The binder, a nanobody, covered a surface of tropinone reductase I formed by several strands, two helices and the loops beside them. All structures and outcomes reported here were predictions from a structural model, plausible but unverified by experiment.

Target sequence: MTALVTGGTRGIGHAVVEELAELGATVYTCSRNEEALNKCLQEWSVKGFKVNGCVCDVSSRPQRVKLIQNVSSAFHGKLNILVSSITPM

Starting binder sequence: EVQLVESGGGLVQPGGSLRLSCVGSGRLSNNYDAGWYRQAPGQEPEFLARIRFDGNTNYADSVKGRFTISRDLAKSTVYLQMDYLKPEDTAVYYCNALDWFGSSFAWGQGTQVTVSS

A model of the two together, with the target as the first chain:
């Protein structure tokens, strides 16, 4: 099971990442905040969760395009679940 | 199933250099993220460096400019070049990998690095 969770470093997104990872999903996530992302990825790695990701501001169309390209490459186009907690503006 | 084995640790004087290797065996694809961590006795693990499947790298501030992560995909090997070593770098060093294609995650068993006169 593969998932993309945008905004995974706090709030509902963080909870969704952890729930999916605990169920055995492989999760790609992102955050605008590099420090928060690195902290979360460290904590998740210690727990043995299959989670990684990149810095991305999903309100930016060029960054969203790059994010989708990276996710497609990581999962070889086999994304099962998409969770978006952020409305673009 | 992926297994990772670290090597290259040892005793080195302050200011010296070491290169660690992390060799993947089993079914590690060419589509994985890898990282290096370290842990001193009684301490929480510390993130050092990460290389993503697309080649992008990230470093902890504590090691930027001194440590370099790299890899050879053909050999399923990840490296950590450590320069200007300090006594504070003394720890057991671990690699890990998340294989996106195989959907597998593994840690190595660790290699000891000791920086002392």
């Amino acid at each position: 099971m593969t998932a993309l969770v945008t905004g995974g470093t706090r709030g509902i997104g963080h909870a969704v990442v952890e729930e999916l990872a605990e169920l055995g999903a492989t999760v790609y996530t992102c955050s605008r905040n590099e420090e928060a992302l690195n902290k979360c990825l460290q904590e998740w790695s210690v727990k043995g969760f299959k989670v990684n990701g990149c810095v991305c501001d999903v309100s930016s169309r060029p960054q969203r395009v790059k994010l989708i390209q990276n996710v497609s490459s990581a999962f070889h186009g086999k994304l099962n679940i998409l969770v978006s907690s952020i409305t673009p503006m | 199933e992926v297994q990772l084995v670290e090597s290259g640790g040892g005793l080195v004087q302050p200011g010296g250099s070491l290169r660690l290797s992390c060799v993947g065996s089993g079914r590690l694809s060419n589509n994985y993220d890898a990282g290096w961590y370290r842990q001193a006795p009684g301490q929480e693990p510390e993130f050092l460096a990460r290389i993503r499947f697309d080649g992008n790298t990230n470093y902890a501030d504590s090691v930027k400019g001194r440590f370099t992560i790299s890899r050879d995909l053909a050999k399923s090997t990840v490296y950590l070049q450590m320069d200007y070593l300090k006594p504070e770098d003394t720890a057991v060093y671990y690699c890990n990998a998340l294989d996106w294609f195989g959907s597998s995650f593994a840690w190595g068993q660790g290699t000891q690095v000791t920086v002392s006169s």

Residues were numbered sequentially along each chain rather than by an antibody scheme. Initially, the binder's CDR3 lay across the target strands around Thr26 and Asn52, CDR1 and CDR2 reached the helix bearing target Ala74, and framework residues met the helix bearing target Gln42 and Ser45. Each candidate was made from, and compared with, the best design so far, termed the incumbent. All substitutions were in the binder.

The first candidate was R52T/W100F/F105L. In CDR2, Arg52 had hydrogen-bonded to the backbone of target Gly53. In CDR3, Trp100 had packed against target Thr26, Val27, Tyr28, Asn52, Ala74 and Phe75, and Phe105 against target Ser45, Gly48 and Lys50. The combination was predicted to be highly unfavorable for binding, and the model could not place the binder reliably. Every replacement was smaller, so lost reach and packing were plausible causes.

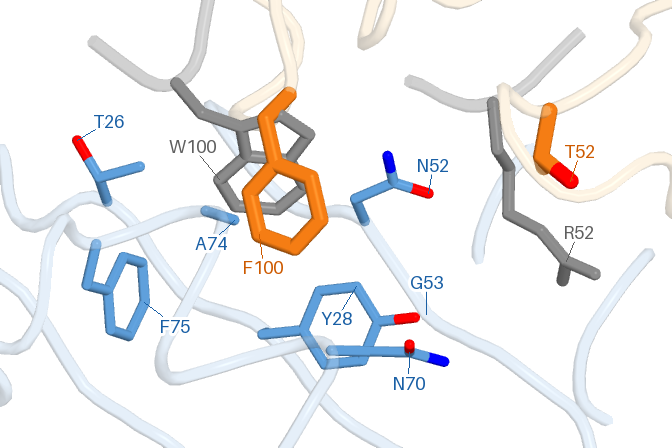
W100F and R52T near target Tyr28, Asn52, Gly53 and Phe75, with old side chains in gray, new ones in orange and target residues in blue. Dashes in these pictures mark polar contacts in a single prediction; the discussion ignores those that don't recur across predictions.

L98P/F101Y altered CDR3, where Leu98 had rested on target Lys50 and Val51, and Phe101 on target His76. Predicted affinity turned out much lower, with no dependable binding orientation. Proline restricts the backbone and lacks an amide hydrogen, which may have distorted the loop, although the added tyrosine hydroxyl could also have contributed.

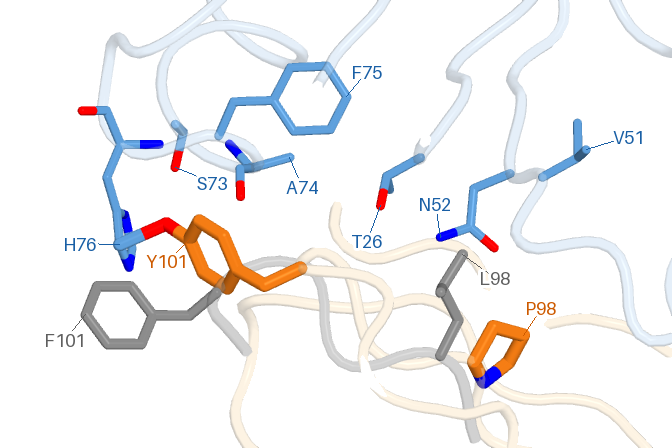
F101Y and L98P near target Val51, Asn52, Phe75 and His76.

F101I/S103E replaced the same Phe101 together with Ser103, which had hydrogen-bonded to target Thr26 and, through its backbone, to target Lys50. This binder outperformed the incumbent in the model and took its place. Ile101 still packed on target His76. Glu103 kept the backbone bond to target Lys50, packed on target Thr26 and gained a hydrogen bond to the backbone of target Met1. Glutamate's longer reach probably allowed the new bond while isoleucine preserved nonpolar contact, but their contributions were not separated.

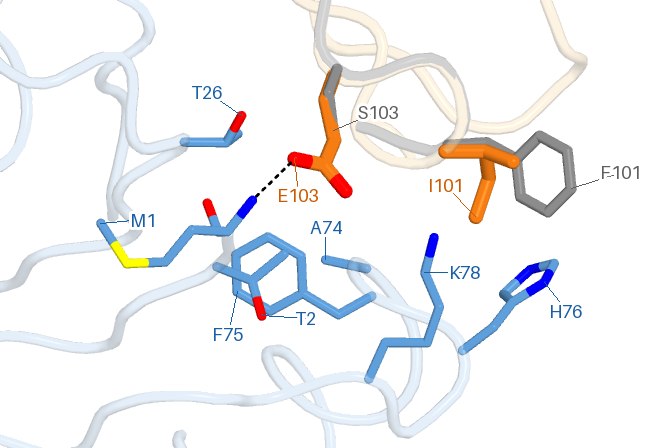
S103E and F101I near target Met1, Thr2, Thr26 and His76.

N31F/R52W/F53V was built on this new incumbent. In CDR1, Asn31 had hydrogen-bonded to the backbone of target Ser73 and Ala74. In CDR2, Arg52 had only grazed target Gly53 and Cys54, while Phe53 had packed on target Asn70, Ser73 and Ala74. The sequence was predicted to bind far more loosely, and its placement was uncertain. A phenylalanine side chain cannot form asparagine's hydrogen bonds, and valine offers less surface than a ring, so the hold on this helix may have suffered.

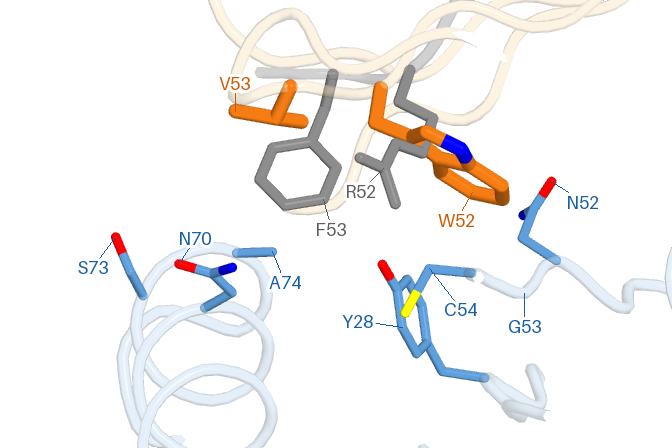
F53V and R52W near target Gly53, Cys54, Asn70 and Ser73.

N31D/R52T/F53G changed the same residues, which faced the target helix around Ala74 and the strand at Gly53. The set was predicted to be strongly detrimental and yielded no credible complex. Aspartate resembles asparagine in shape but cannot normally donate a hydrogen bond to a backbone carbonyl, and glycine removed the ring at binder position 53 altogether. Either could have accounted for the loss.

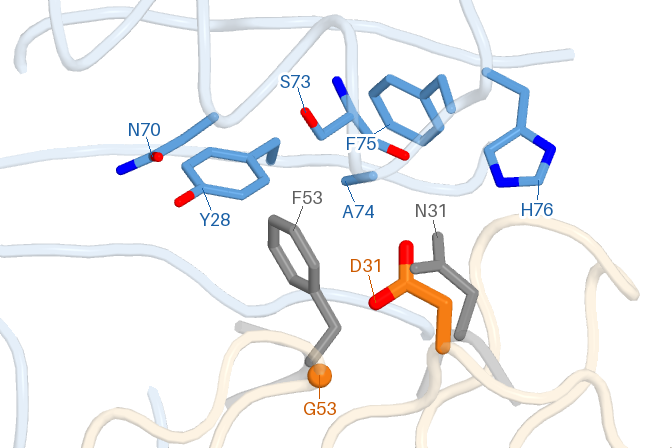
N31D and F53G near target Asn70, Ser73 and Ala74, with the variant superposed on the incumbent's pose.

N31Y/R50K paired another substitution of Asn31, the partner of the target Ser73 and Ala74 backbone, with one of CDR2 Arg50, which had hydrogen-bonded to target Asn38 and packed on target Leu41. Per the model, it probably lowered affinity sharply, and the interface was left unresolved. Tyrosine may have been too long for asparagine's bonds, and lysine kept arginine's charge without its broad, flat hydrogen-bonding group.

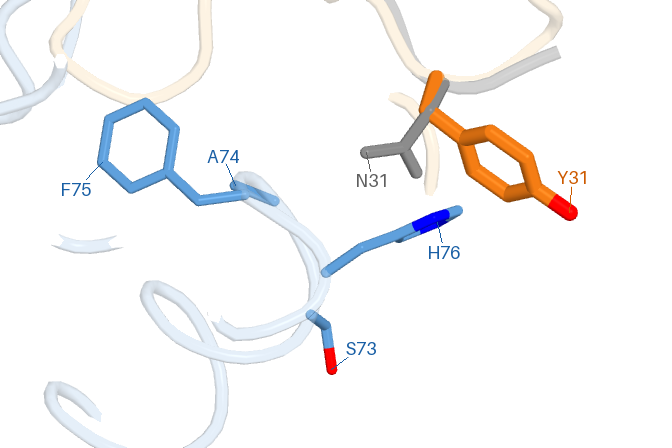
N31Y near target Ser73, Ala74, Phe75 and His76, with the variant superposed on the incumbent's pose.

I101F/F105L restored the original residue where Ile101 had touched target His76, and replaced the ring that had lain on target Ser45, Gly48 and Lys50. The pair was predicted to be very unfavorable, with no trustworthy pose. Because the starting design had accommodated Phe101, F105L was the likelier cause, perhaps because branched leucine covered this patch less well than a flat ring. Phe101 had not, however, been tested alone beside Glu103.

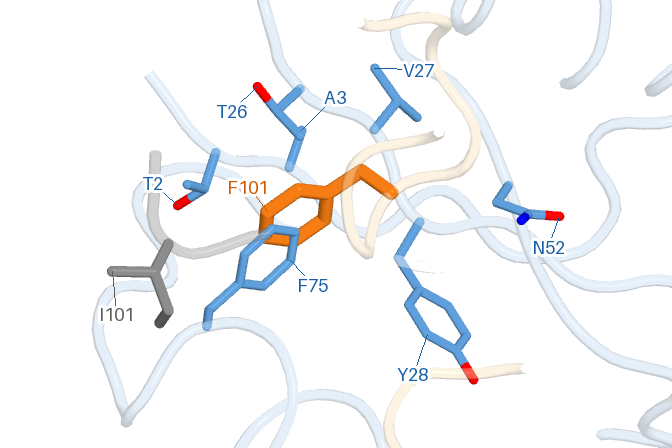
I101F near target Thr26, Val27, Tyr28 and Phe75, with the variant superposed on the incumbent's pose.

D33P/L98K/I101L replaced CDR1 Asp33, which had packed on and hydrogen-bonded to target Asn52, along with Leu98 on target Lys50 and Val51, and Ile101 on target His76. Modelled affinity fell steeply, and the binder could not be positioned with confidence. Proline could not supply the side-chain hydrogen bond, and Lys98 would have brought a positive charge close to target Lys50. The milder I101L could not be judged separately.

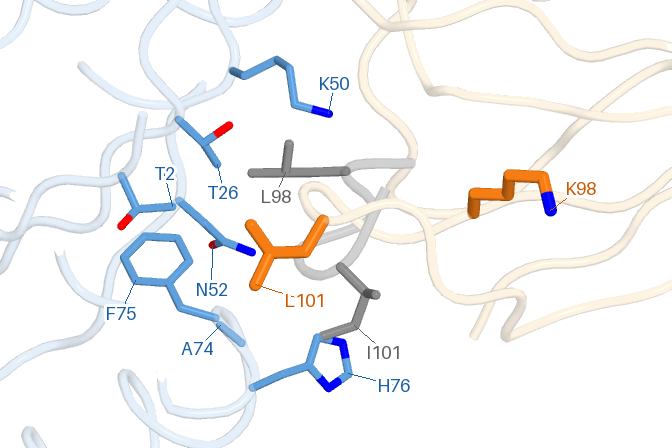
I101L and L98K near target Lys50, Asn52, Phe75 and His76.

N31V/N58T substituted Asn31, bonded to the backbone of target Ser73 and Ala74, and CDR2 Asn58, which had made marginal contact with target Glu34. This binder fell far short of the incumbent in the prediction, and its contacts could not be assigned. Loss of the Asn31 amide was the simpler explanation, given how little Asn58 had touched, though it was not isolated.

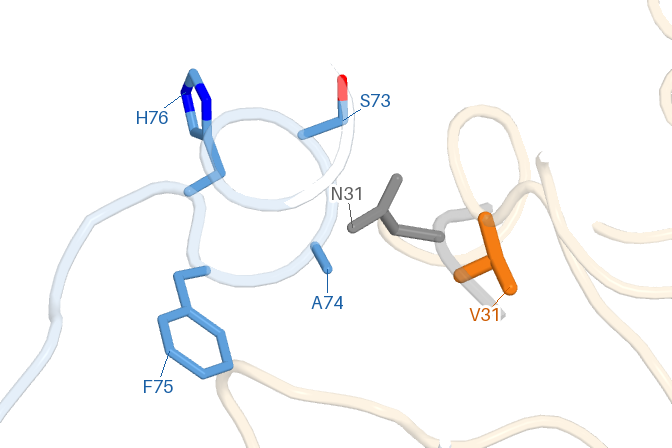
N31V near target Ser73, Ala74, Phe75 and His76.

N31V/L98F combined the same change at the Ala74 helix with a larger side chain where Leu98 had met target Lys50 and Val51. The sequence was expected to bind much less tightly and had no well-defined orientation. Besides the missing amide, a rigid ring may have crowded the target strand.

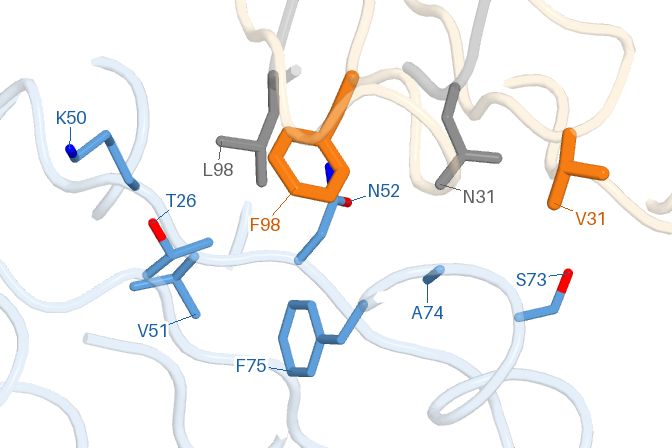
L98F and N31V near target Lys50, Val51, Ser73 and Ala74.

L98I/S104A made conservative changes in CDR3, at Leu98 on target Lys50 and Val51 and at Ser104, which had only brushed target Lys50. For binding, the pair was computed to be highly detrimental, and no reliable arrangement emerged. The earlier contacts did not readily explain so large an effect. Isoleucine branches nearer the backbone than leucine, which may have altered the fit.

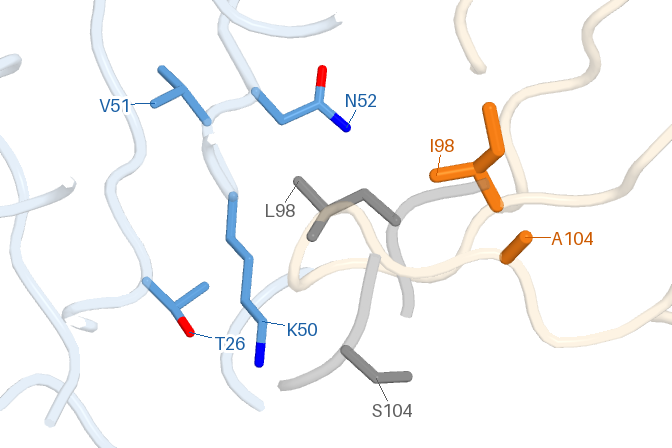
L98I and S104A near target Thr26, Lys50, Val51 and Asn52.

D33E/L98M lengthened Asp33, the hydrogen-bond partner of target Asn52, and replaced Leu98 on target Lys50 and Val51 with an unbranched residue. According to the model, it probably reduced affinity greatly, leaving the binding mode in doubt. Charge and nonpolar character were both retained, which suggested that exact length or shape mattered at one or both positions.

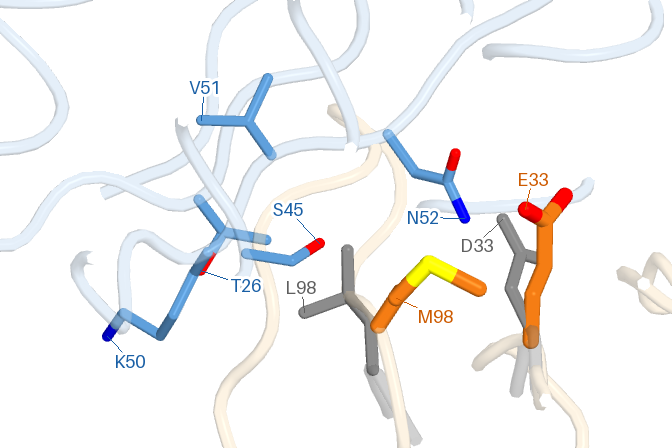
L98M and D33E near target Lys50, Val51 and Asn52, with the variant superposed on the incumbent's pose.

L98G/I101E/S104D altered the CDR3 residues that had touched target Lys50 and Val51, His76 and, faintly, Lys50, respectively. It was predicted to be markedly unfavorable and produced no convincing complex. It removed nonpolar packing and added acidic groups to a loop already carrying Asp99 and Glu103, so both lost contact and charge repulsion were possible.

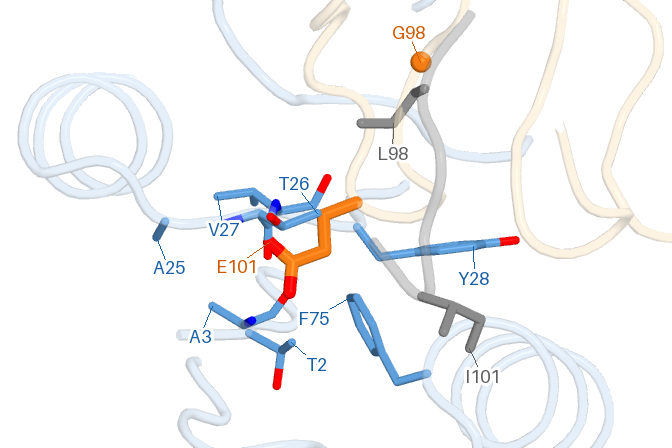
I101E and L98G near target Thr26, Val27, Tyr28 and Phe75, with the variant superposed on the incumbent's pose.

R52H/D54Y/F105L changed Arg52 and Asp54, lightly touching target Gly53 and Cys54 and target Asn70, respectively, and Phe105, packed on target Ser45, Gly48 and Lys50. Computed affinity came out far lower, without a secure placement. Every candidate containing F105L had fared similarly, consistent with a need for the ring, but so had every candidate replacing Arg52.

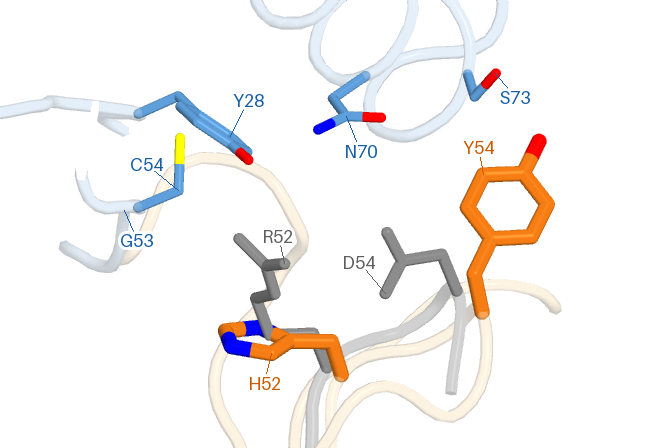
D54Y and R52H near target Tyr28, Gly53, Cys54 and Asn70, with the variant superposed on the incumbent's pose.

N30D/N58Y/Y59R involved CDR1 Asn30 and CDR2 Tyr59, neither in steady contact with the target, and Asn58, which had skimmed target Glu34. The binder was predicted to outperform the incumbent and replaced it. Tyr58 packed on target Glu34 and Val55 and hydrogen-bonded to the Val55 backbone. Arg59 lightly touched target Glu34 and Asn38, Asp30 made no lasting contact, and the unchanged Arg52 gained a hydrogen bond to target Tyr28. Tyrosine's ring and hydroxyl plausibly extended the interface, and Arg59 may have complemented the charge of target Glu34, but no substitution was tested alone.

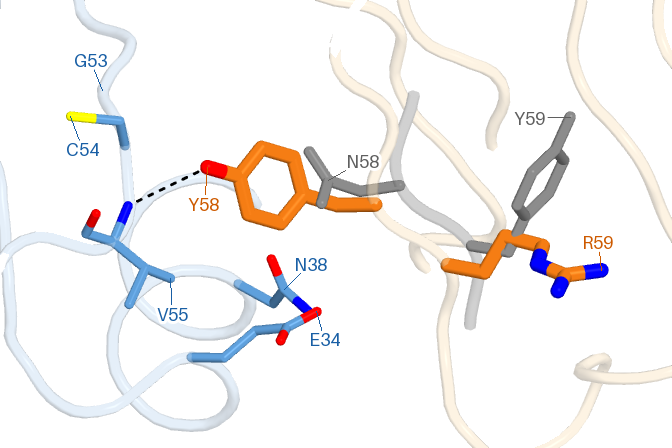
N58Y and Y59R near target Glu34, Asn38 and Val55.

F53D/Y58L replaced CDR2 rings in this incumbent: Phe53, packed on target Tyr28, Asn70, Ser73 and Ala74, and Tyr58, packed on target Glu34 and Val55 and bonded to the latter's backbone. The sequence was predicted to bind far more weakly, and the model settled on no reliable pose. Aspartate, like valine and glycine before it, probably could not reproduce the Phe53 packing, and leucine lacked the tyrosine hydroxyl.

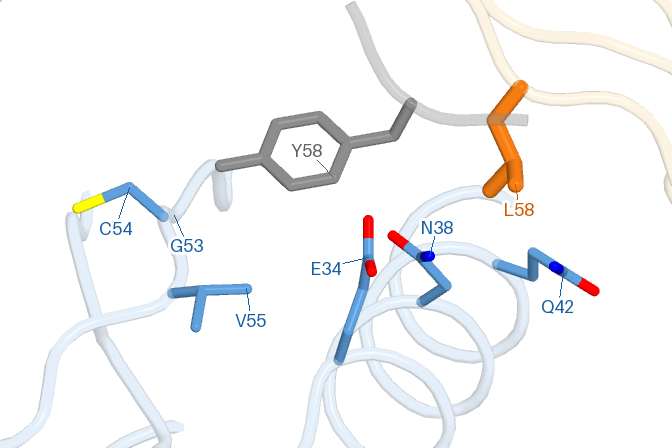
Y58L near target Glu34, Asn38, Cys54 and Val55.

The best design overall therefore carried N30D/N58Y/Y59R/F101I/S103E. It was predicted to bind far better than the starting design, with a confidently modelled interface.

Final binder sequence: EVQLVESGGGLVQPGGSLRLSCVGSGRLSDNYDAGWYRQAPGQEPEFLARIRFDGNTYRADSVKGRFTISRDLAKSTVYLQMDYLKPEDTAVYYCNALDWIGESFAWGQGTQVTVSS

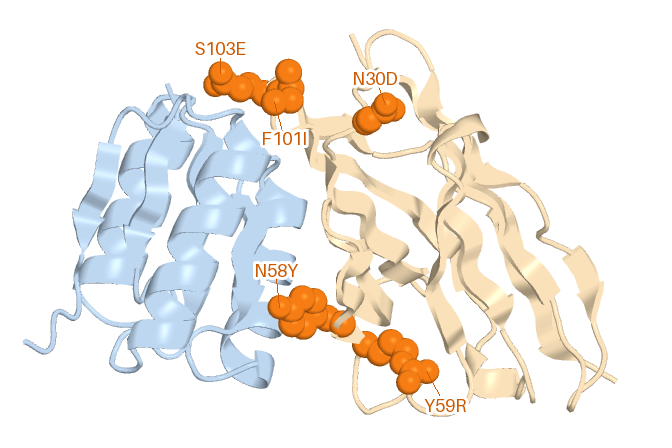
The final complex, with the target in pale blue, the binder in pale orange and side chains differing from the start as orange spheres.

The predictions favored a binder that spread aromatic side chains across this surface: Trp100 over the target patch from Thr26 and Tyr28 to Phe75, Phe53 against the target helix at Asn70 to Ala74, Phe105 beside target Gly48 and Lys50, and Tyr58 at target Glu34 and Val55. Aliphatic residues suited binder position 98, as leucine on target Lys50 to Asn52, and position 101, as isoleucine on target Phe75 and His76.

The favored polar residues had the length and hydrogen-bonding groups to meet specific partners: Asn31 for the backbone of target Ser73 and Ala74, Asp33 for target Asn52, Arg50 for target Asn38 and Asn52, Arg52 for target Tyr28 and Gly53, and Glu103 for target Met1 and Thr26. Framework Tyr37, Pro45, Phe47 and Trp107, never varied, held the target helix around Gln42 and Ser45.

The predictions disfavored candidates that shrank the binder's rings at 53, 58, 100 or 105, or replaced its Asn31, Asp33, Arg50, Arg52 or Leu98, even conservatively. Since substitutions always came in groups, these preferences remained inferences. The predicted gains came with keeping those central contacts and adding hydrogen bonds to the target backbone at the edges of the interface.